The target is acylphosphatase from Lachnospiraceae.

Target sequence: MTIRRYYKVYGEVQAVGFRHFSKVVADEYHLTGYVRNEYDGSVTIEVQGEEDIVRNFLEEVEKVSYHIEISRFSWENLAICSQETSFSIL

Starting minibinder: MLTAEERVVAAAERIRSNNRDELLAIPIGDSAVFEADGLTVEVERDEDLPNFFRVRPSPNLYYEFRLRPQ

Predicted starting complex, target first:
């Protein structure tokens, strides 16, 4: 089942390759969406694709690098965007 | 003035700070009820991320925090 999820992520998540590795993981699993650094040091993600991968997306990204450490995050399910074809670093 | 969602997040952070042993006693995938800041908050231990604990500030919003074992 295809789902779309919003994540807002805090921790050691800026300047540690988090956006790059988010794109790598998203592309590997054919996910669409975006990742963006925020001025408060958090990272915003919307990610869409296969439910099991989307639910585990943050863990998959954190596994890629010792430098990434997620301490807290919020999330919500969103309506899918059927015209989205890529995952973008913003 | 904090929104209802922000009050639940703040209460969750107080529970994180004050209730480490009780949180770690929650079985993976189970929940327990806590009181903080005048709120009753259900905290679930994430079945996929067993060092993360989840609260639900509103029907569509979830908030999770990590609690390191040491």
């Amino acid at each position: 089942m295809t789902i779309r999820r919003y994540y807002k992520v805090y921790g050691e998540v800026q300047a540690v390759g988090f956006r790059h590795f988010s794109k790598v993981v998203a592309d590997e699993y054919h996910l669409t969406g975006y990742v963006r650094n925020e001025y408060d040091g958090s990272v915003t993600i919307e990610v869409q694709g296969e439910e099991d991968i989307v639910r585990n997306f943050l863990e998959e990204v954190e596994k890629v690098s010792y430098h990434i450490e997620i301490s807290r995050f919020s999330w919500e399910n969103l309506a899918i965007c059927s015209q989205e074809t890529s995952f973008s670093i913003l | 003035m904090l929104t209802a969602e922000e009050r639940v997040v703040a209460a969750a952070e107080r529970i994180r700070s004050n209730n480490r042993d009780e949180l770690l006693a929650i079985p993976i995938g189970d929940s327990a009820v806590f009181e903080a800041d005048g709120l009753t908050v259900e905290v679930e231990r994430d079945e996929d991320l067993p060092n993360f604990f989840r609260v639900r500030p509103s029907p569509n919003l979830y908030y999770e925090f990590r609690l390191r074992p040491q």

All structures and binding changes described here were predicted by computation, and none was measured.

Round 1 applied L61R+Y62F+E64D to the starting design, the first template. Binder L61, in a loop, grazed the target's S74, W75 and E76. On the binder's fourth strand, Y62 and E64 made backbone hydrogen bonds with target W75 and F73, respectively. Both packed on W75, and E64 also packed on F73 and hydrogen-bonded to W75. In this binder, the swaps sharply reduced predicted binding. No reliable pose emerged, and the loss could not be assigned to any one swap.

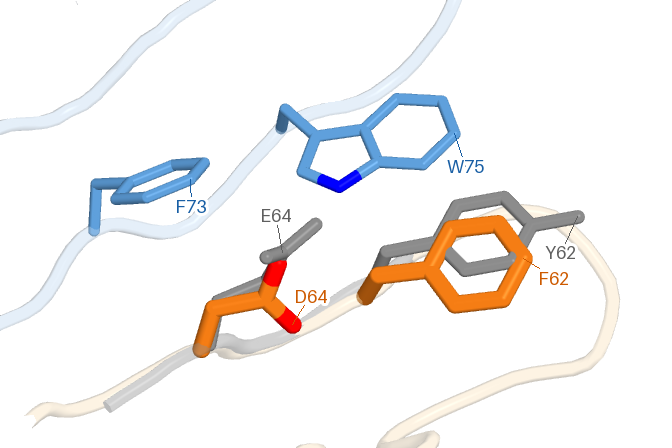
E64D and Y62F near target F73 and W75, with old side chains gray, new ones orange and target residues blue. Here and below, any dashes link polar atoms that lie close in one sampled model; the text counts only contacts that most of the models share.

Round 2 tried R66F on the fourth strand. Binder R66 formed a salt bridge with target E62, hydrogen-bonded to the backbone of I70, and both paired backbones with S71 and packed against it. The swap was predicted to be highly detrimental to binding. The variant had no dependable pose, probably because phenylalanine supplies neither the charge nor the side-chain hydrogen bond donors of arginine.

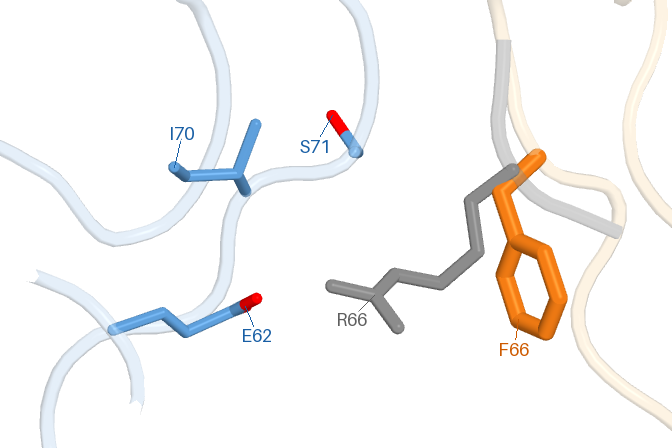
R66F with target E62, I70 and S71.

Round 3 made F65L, at a fourth-strand position that only brushed target S71 and R72. The modelled complex bound far less tightly than the template's. Its pose was uncertain, and such faint contacts did not explain the loss. The ring may instead have supported the binder's own fold beneath the strand.

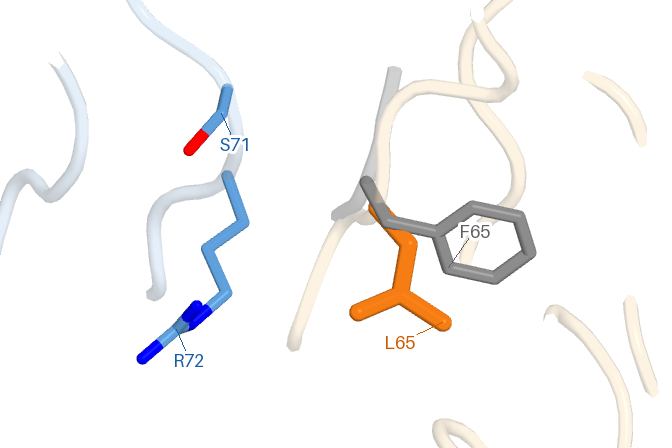
F65L beside target S71 and R72.

Round 4 tested F52H in a binder loop, where F52 packed against target I70 and F73. The variant underperformed the template in predicted binding. H52 held no steady contact. Binder N60 gained packing on target E76, but the salt bridge from D48 to target R55 disappeared, as did the packing of L49 on target E59 and R66 on target S71. A smaller, more polar ring probably suited this hydrophobic patch poorly.

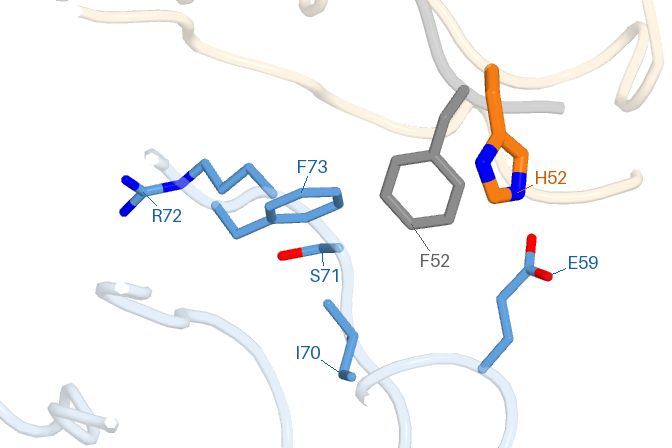
F52H with target E59, I70, S71, R72 and F73.

Round 5 combined F52L+Y63F+R66M. Binder F52 lay on target I70 and F73, fourth-strand Y63 lay on R72, and R66 engaged E62, I70 and S71. The prediction pointed to a large loss in affinity. No trustworthy pose was found. Losing the arginine's charge again could have been enough, though the other swaps may have contributed.

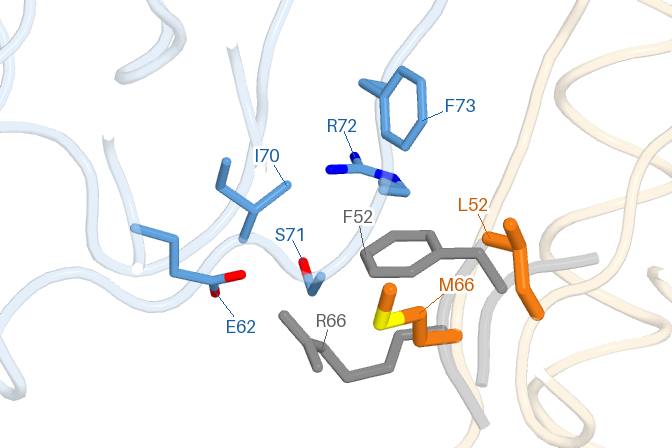
R66M and F52L with target E62, I70, S71, R72 and F73.

Round 6 placed F65M where the binder's ring grazed target S71 and R72. The swap greatly weakened predicted binding. The variant could not be docked with confidence. Methionine, like leucine, is hydrophobic, so the position seemed to need the size or flat shape of the ring as well.

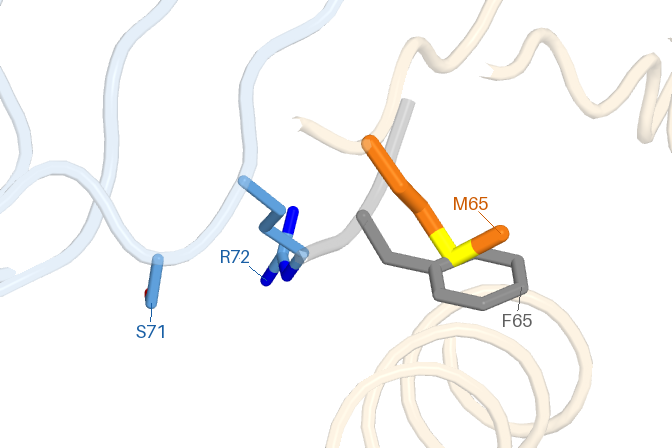
F65M near target S71 and R72.

Round 7 tried F65E, replacing the same light contact with target S71 and R72. Applied to this binder, it was predicted to be very harmful to binding. No convincing pose formed. An acid near target R72 might look attractive, but any attraction apparently failed to make up for the missing ring.

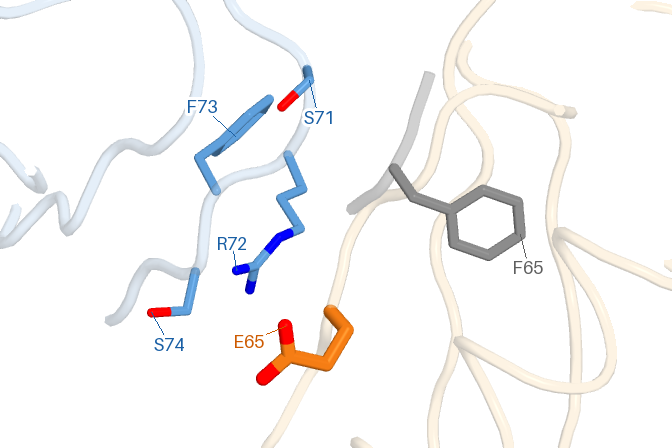
F65E, laid onto the earlier design's pose, with target S71, R72, F73 and S74.

Round 8 made R54W on the binder's third strand, where the arginine scarcely reached target W75. The variant was computed to bind much less tightly than the template. Its placement was unreliable, leaving the cause open. A rigid, bulky indole may have crowded the neighbouring side chains that met W75.

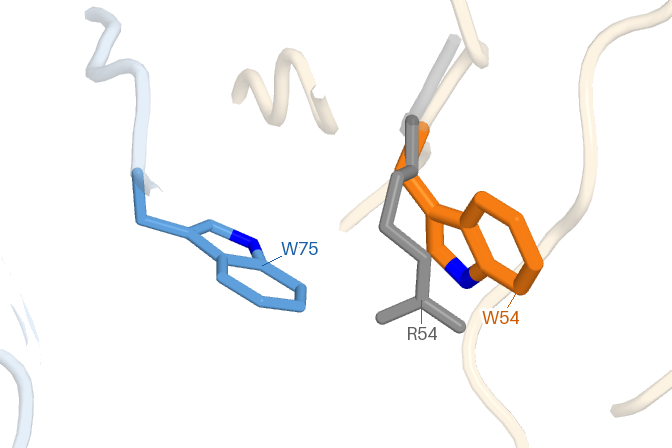
R54W beside target W75.

Round 9 tested L49M in a binder loop, where leucine packed on E59 in a target helix and F73 in a target strand. The variant was predicted to outbind the template. M49 kept the same partners, so the contacts alone did not explain the gain. Its longer, unbranched side chain may have fitted better between them. This design became the template.

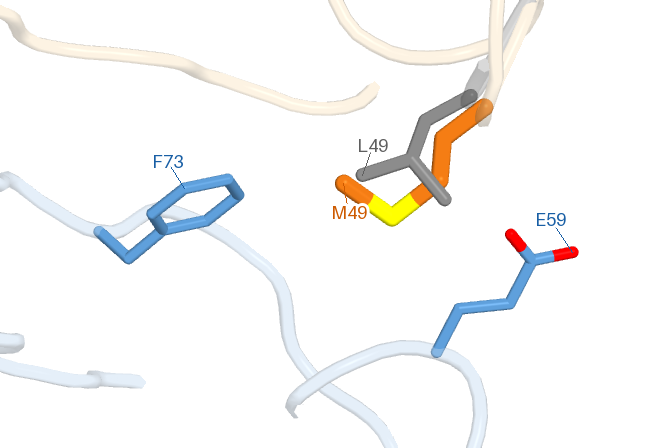
L49M with target E59 and F73.

Round 10 made L61F, at the loop position that skimmed target S74, W75 and E76. The prediction suggested no real difference in affinity. F61 packed on S74, but that contact apparently added little in this setting, and the swap was not kept.

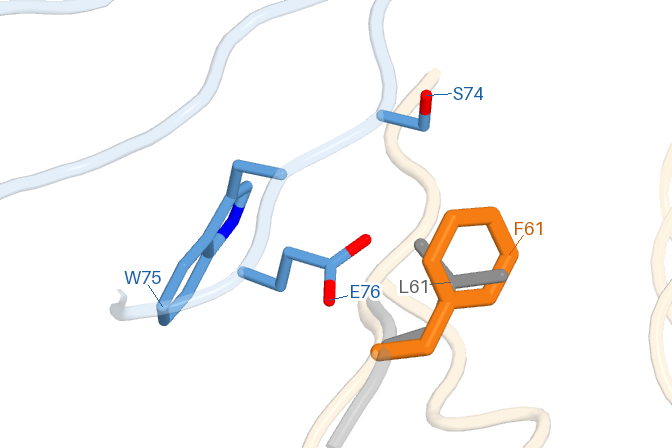
L61F near target S74, W75 and E76.

Round 11 took E64D alone. Binder E64 paired backbones with target F73, packed on F73 and W75, and hydrogen-bonded to W75. The swap severely reduced predicted binding. No reliable pose remained. Aspartate keeps the charge but is one methylene shorter, so reach and packing probably mattered here. This swap might also have accounted for round 1.

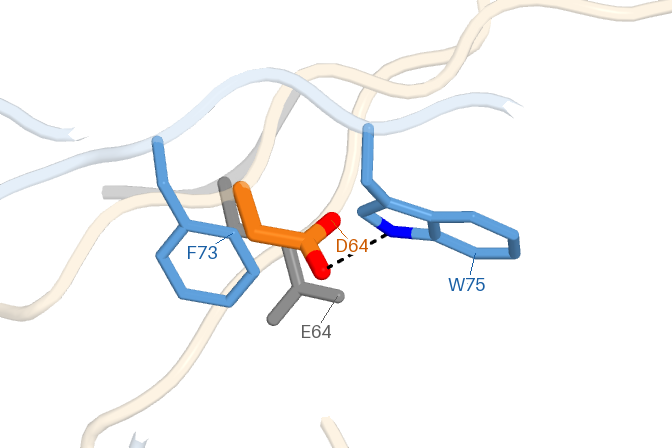
E64D with target F73 and W75.

Round 12 tried F65D, again at the binder ring that lay just within reach of target S71 and R72. It was predicted to be strongly detrimental to binding. The pose was unresolved. Aspartate is short, charged and poorly suited to strands, making it an unlikely substitute for a supporting ring.

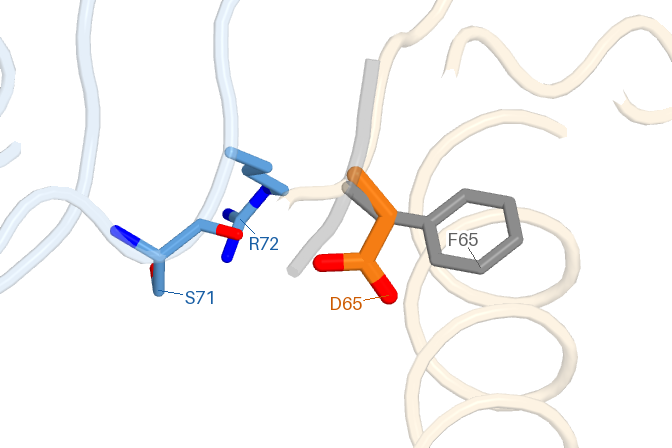
F65D beside target S71 and R72.

Round 13 combined V33A+E47P+Y62H. Binder V33, on the first strand, had no steady target contact. Neither did loop residue E47, although it had formed a salt bridge with target R55 in the starting design. Y62 paired backbones with target W75 and packed on it. The modelled complex bound more tightly than the template's. H62 preserved both interactions, A33 and P47 made no lasting contact, and binder R54 lost packing on W75. The contacts did not explain the gain. Proline may have stiffened the loop, but no swap was tested alone. All three entered the template.

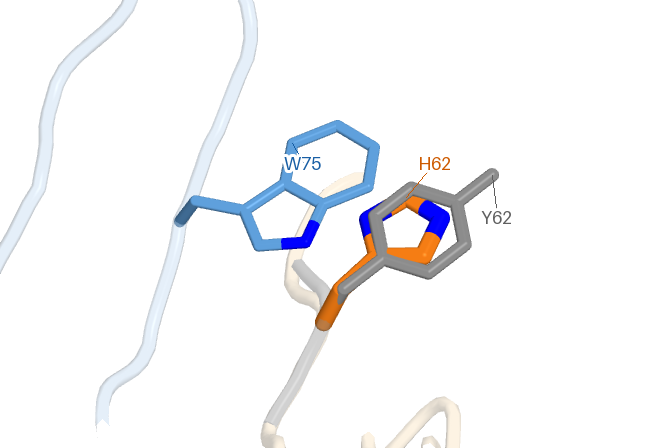
Y62H against target W75.

Round 14 made E13Q in the binder's first helix, where the glutamate only grazed target R72. The variant fell far short of the template in predicted binding. It had no dependable pose. Since glutamine is nearly the same size, charge was the likely issue: E13 may have offset the repulsion between binder R16 and target R72.

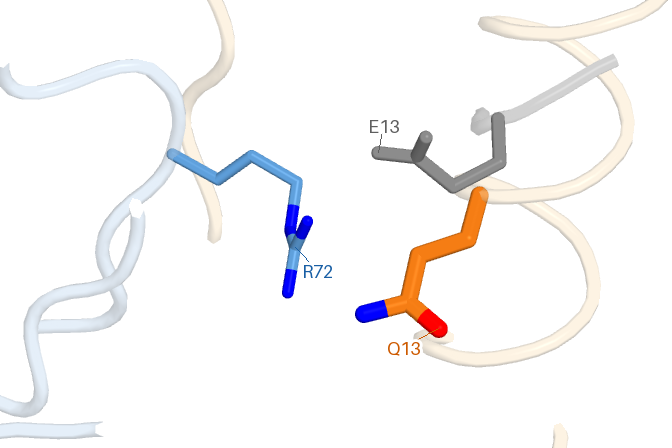
E13Q near target R72.

Round 15 tested E64P, at the strand residue that packed on and hydrogen-bonded with target F73 and W75. The computed result was a steep drop in affinity. No credible pose was obtained. Proline lacks both the backbone NH used in strand pairing and the reach of glutamate, so it probably disrupted both kinds of contact.

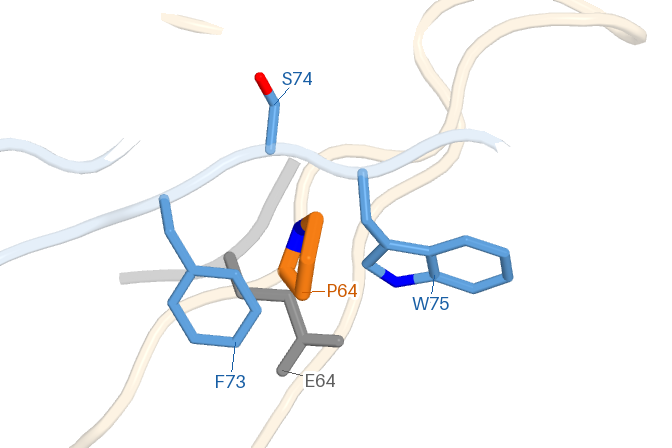
E64P with target F73, S74 and W75.

Round 16 combined R54H+H62Y+F65M. Binder R54 lay at the fringe of target W75, H62 paired with and packed on W75, and F65 brushed S71 and R72. Together the swaps cut predicted binding sharply. H54 made no steady contact, while Y62 and M65 kept their predecessors' contacts. Binder Y63 gained a hydrogen bond to target R72, but D48 lost its salt bridge to target R55 and L61 its packing on target E76. Given round 6, F65M was a likely contributor, though it was not isolated here.

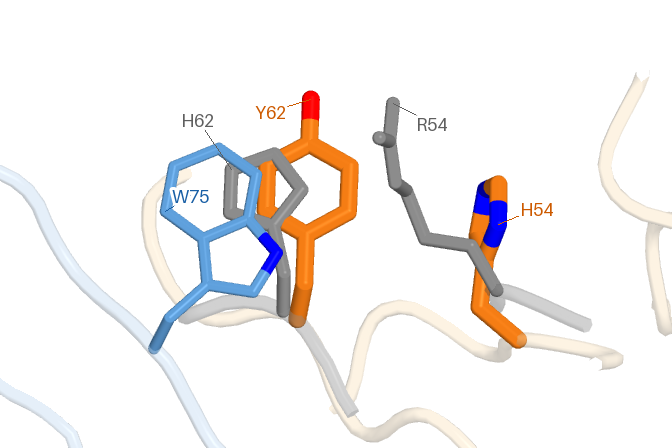
H62Y and R54H around target W75.

Round 17 repeated F65D on the updated template, where the ring still made only glancing contact with target S71 and R72. The swap was predicted to be very unfavorable for binding. D65 packed on R72, and binder R16 no longer sat close to that like charge. Both changes looked helpful, so the loss again suggested a structural role for the ring.

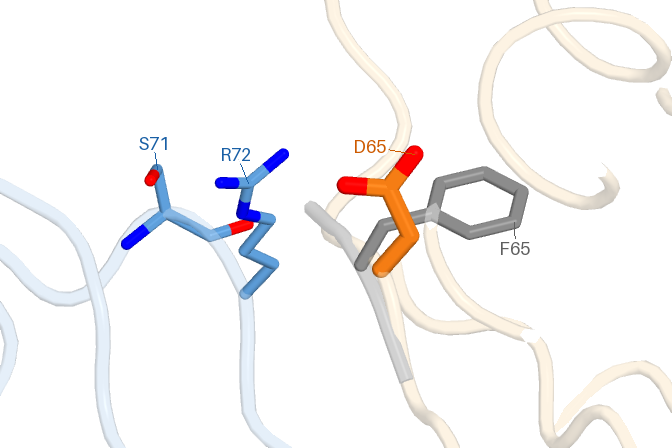
F65D with target S71 and R72.

Round 18 returned to L61F, with binder L61 now packing on target E76. The variant was predicted to bind more tightly than the template. F61 packed on both S74 and E76. Binder R54 regained packing on target W75 and N60 hydrogen-bonded to the backbone of target N77, while R66 lost packing on target S71. The swaps from round 13 may have positioned the loop to use a larger ring, which would explain the contrast with round 10. L61F joined the template.

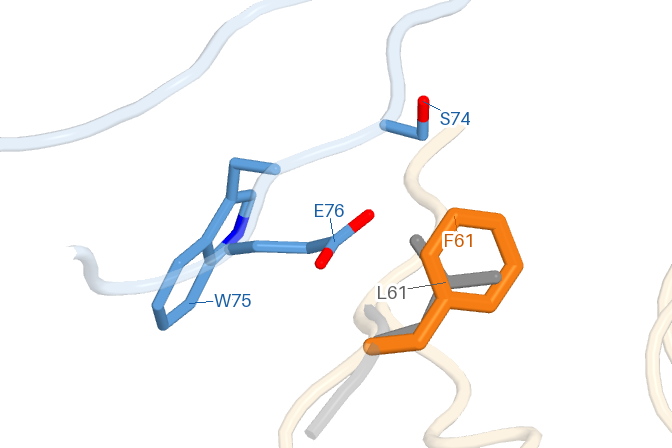
L61F against target S74, W75 and E76.

Round 19 applied E13Q to this template, where the helix residue again lay at the edge of target R72. The variant badly underperformed the template in predicted binding. Q13 still grazed R72 and binder R66 recovered its packing on target S71, but R16 lost a hydrogen bond to the S71 backbone. The acid may have helped hold R16 in place beside the positive R72.

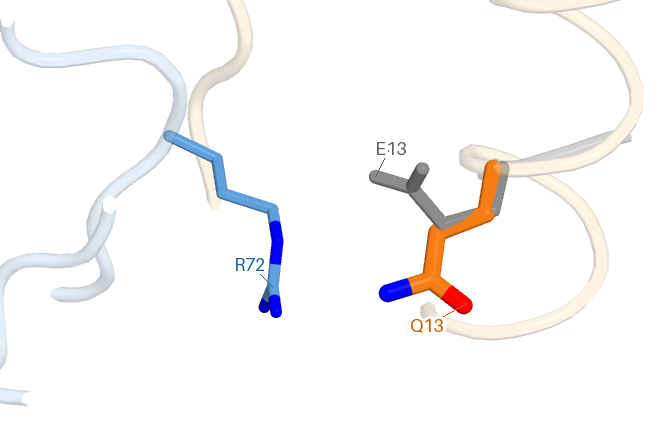
E13Q beside target R72.

The best design came from round 18 and carried V33A+E47P+L49M+L61F+Y62H. It had a confidently modelled interface and was predicted to bind far better than the starting design.

Final sequence: MLTAEERVVAAAERIRSNNRDELLAIPIGDSAAFEADGLTVEVERDPDMPNFFRVRPSPNFHYEFRLRPQ

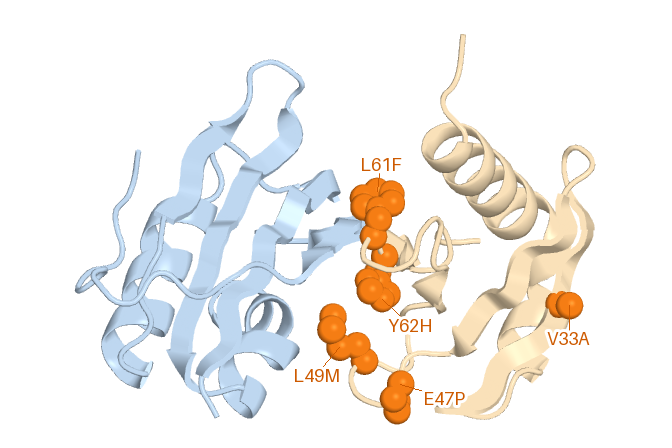
The final complex, with the target pale blue, the binder pale orange and side chains that differ from the start shown as orange spheres.

For this target, the predictions favored a binder strand paired with the target's S71, F73 and W75 through binder positions 66, 64 and 62. Position 66 was best served by arginine, which reached target E62 and the I70 backbone, and position 64 by a full-length glutamate against F73 and W75. Histidine and tyrosine at 62 both packed on W75, while binder Y63 covered target R72.

Around that strand, the predictions favored hydrophobic loop residues: methionine at 49 against target E59 and F73, phenylalanine at 52 against I70 and F73, and phenylalanine at 61 against S74 and E76, the last only after the round 13 swaps. Binder D48 paired with target R55, R54 packed on W75, and R16 and N60 bonded to the backbones of target S71 and N77.

The changes to avoid were shortening E64 or replacing it with proline, removing the charge of R66, and putting histidine at 52 or tryptophan at 54. Binder F65 and E13 were also worth preserving: they hardly touched the target, yet every replacement tried brought a large predicted loss in binding.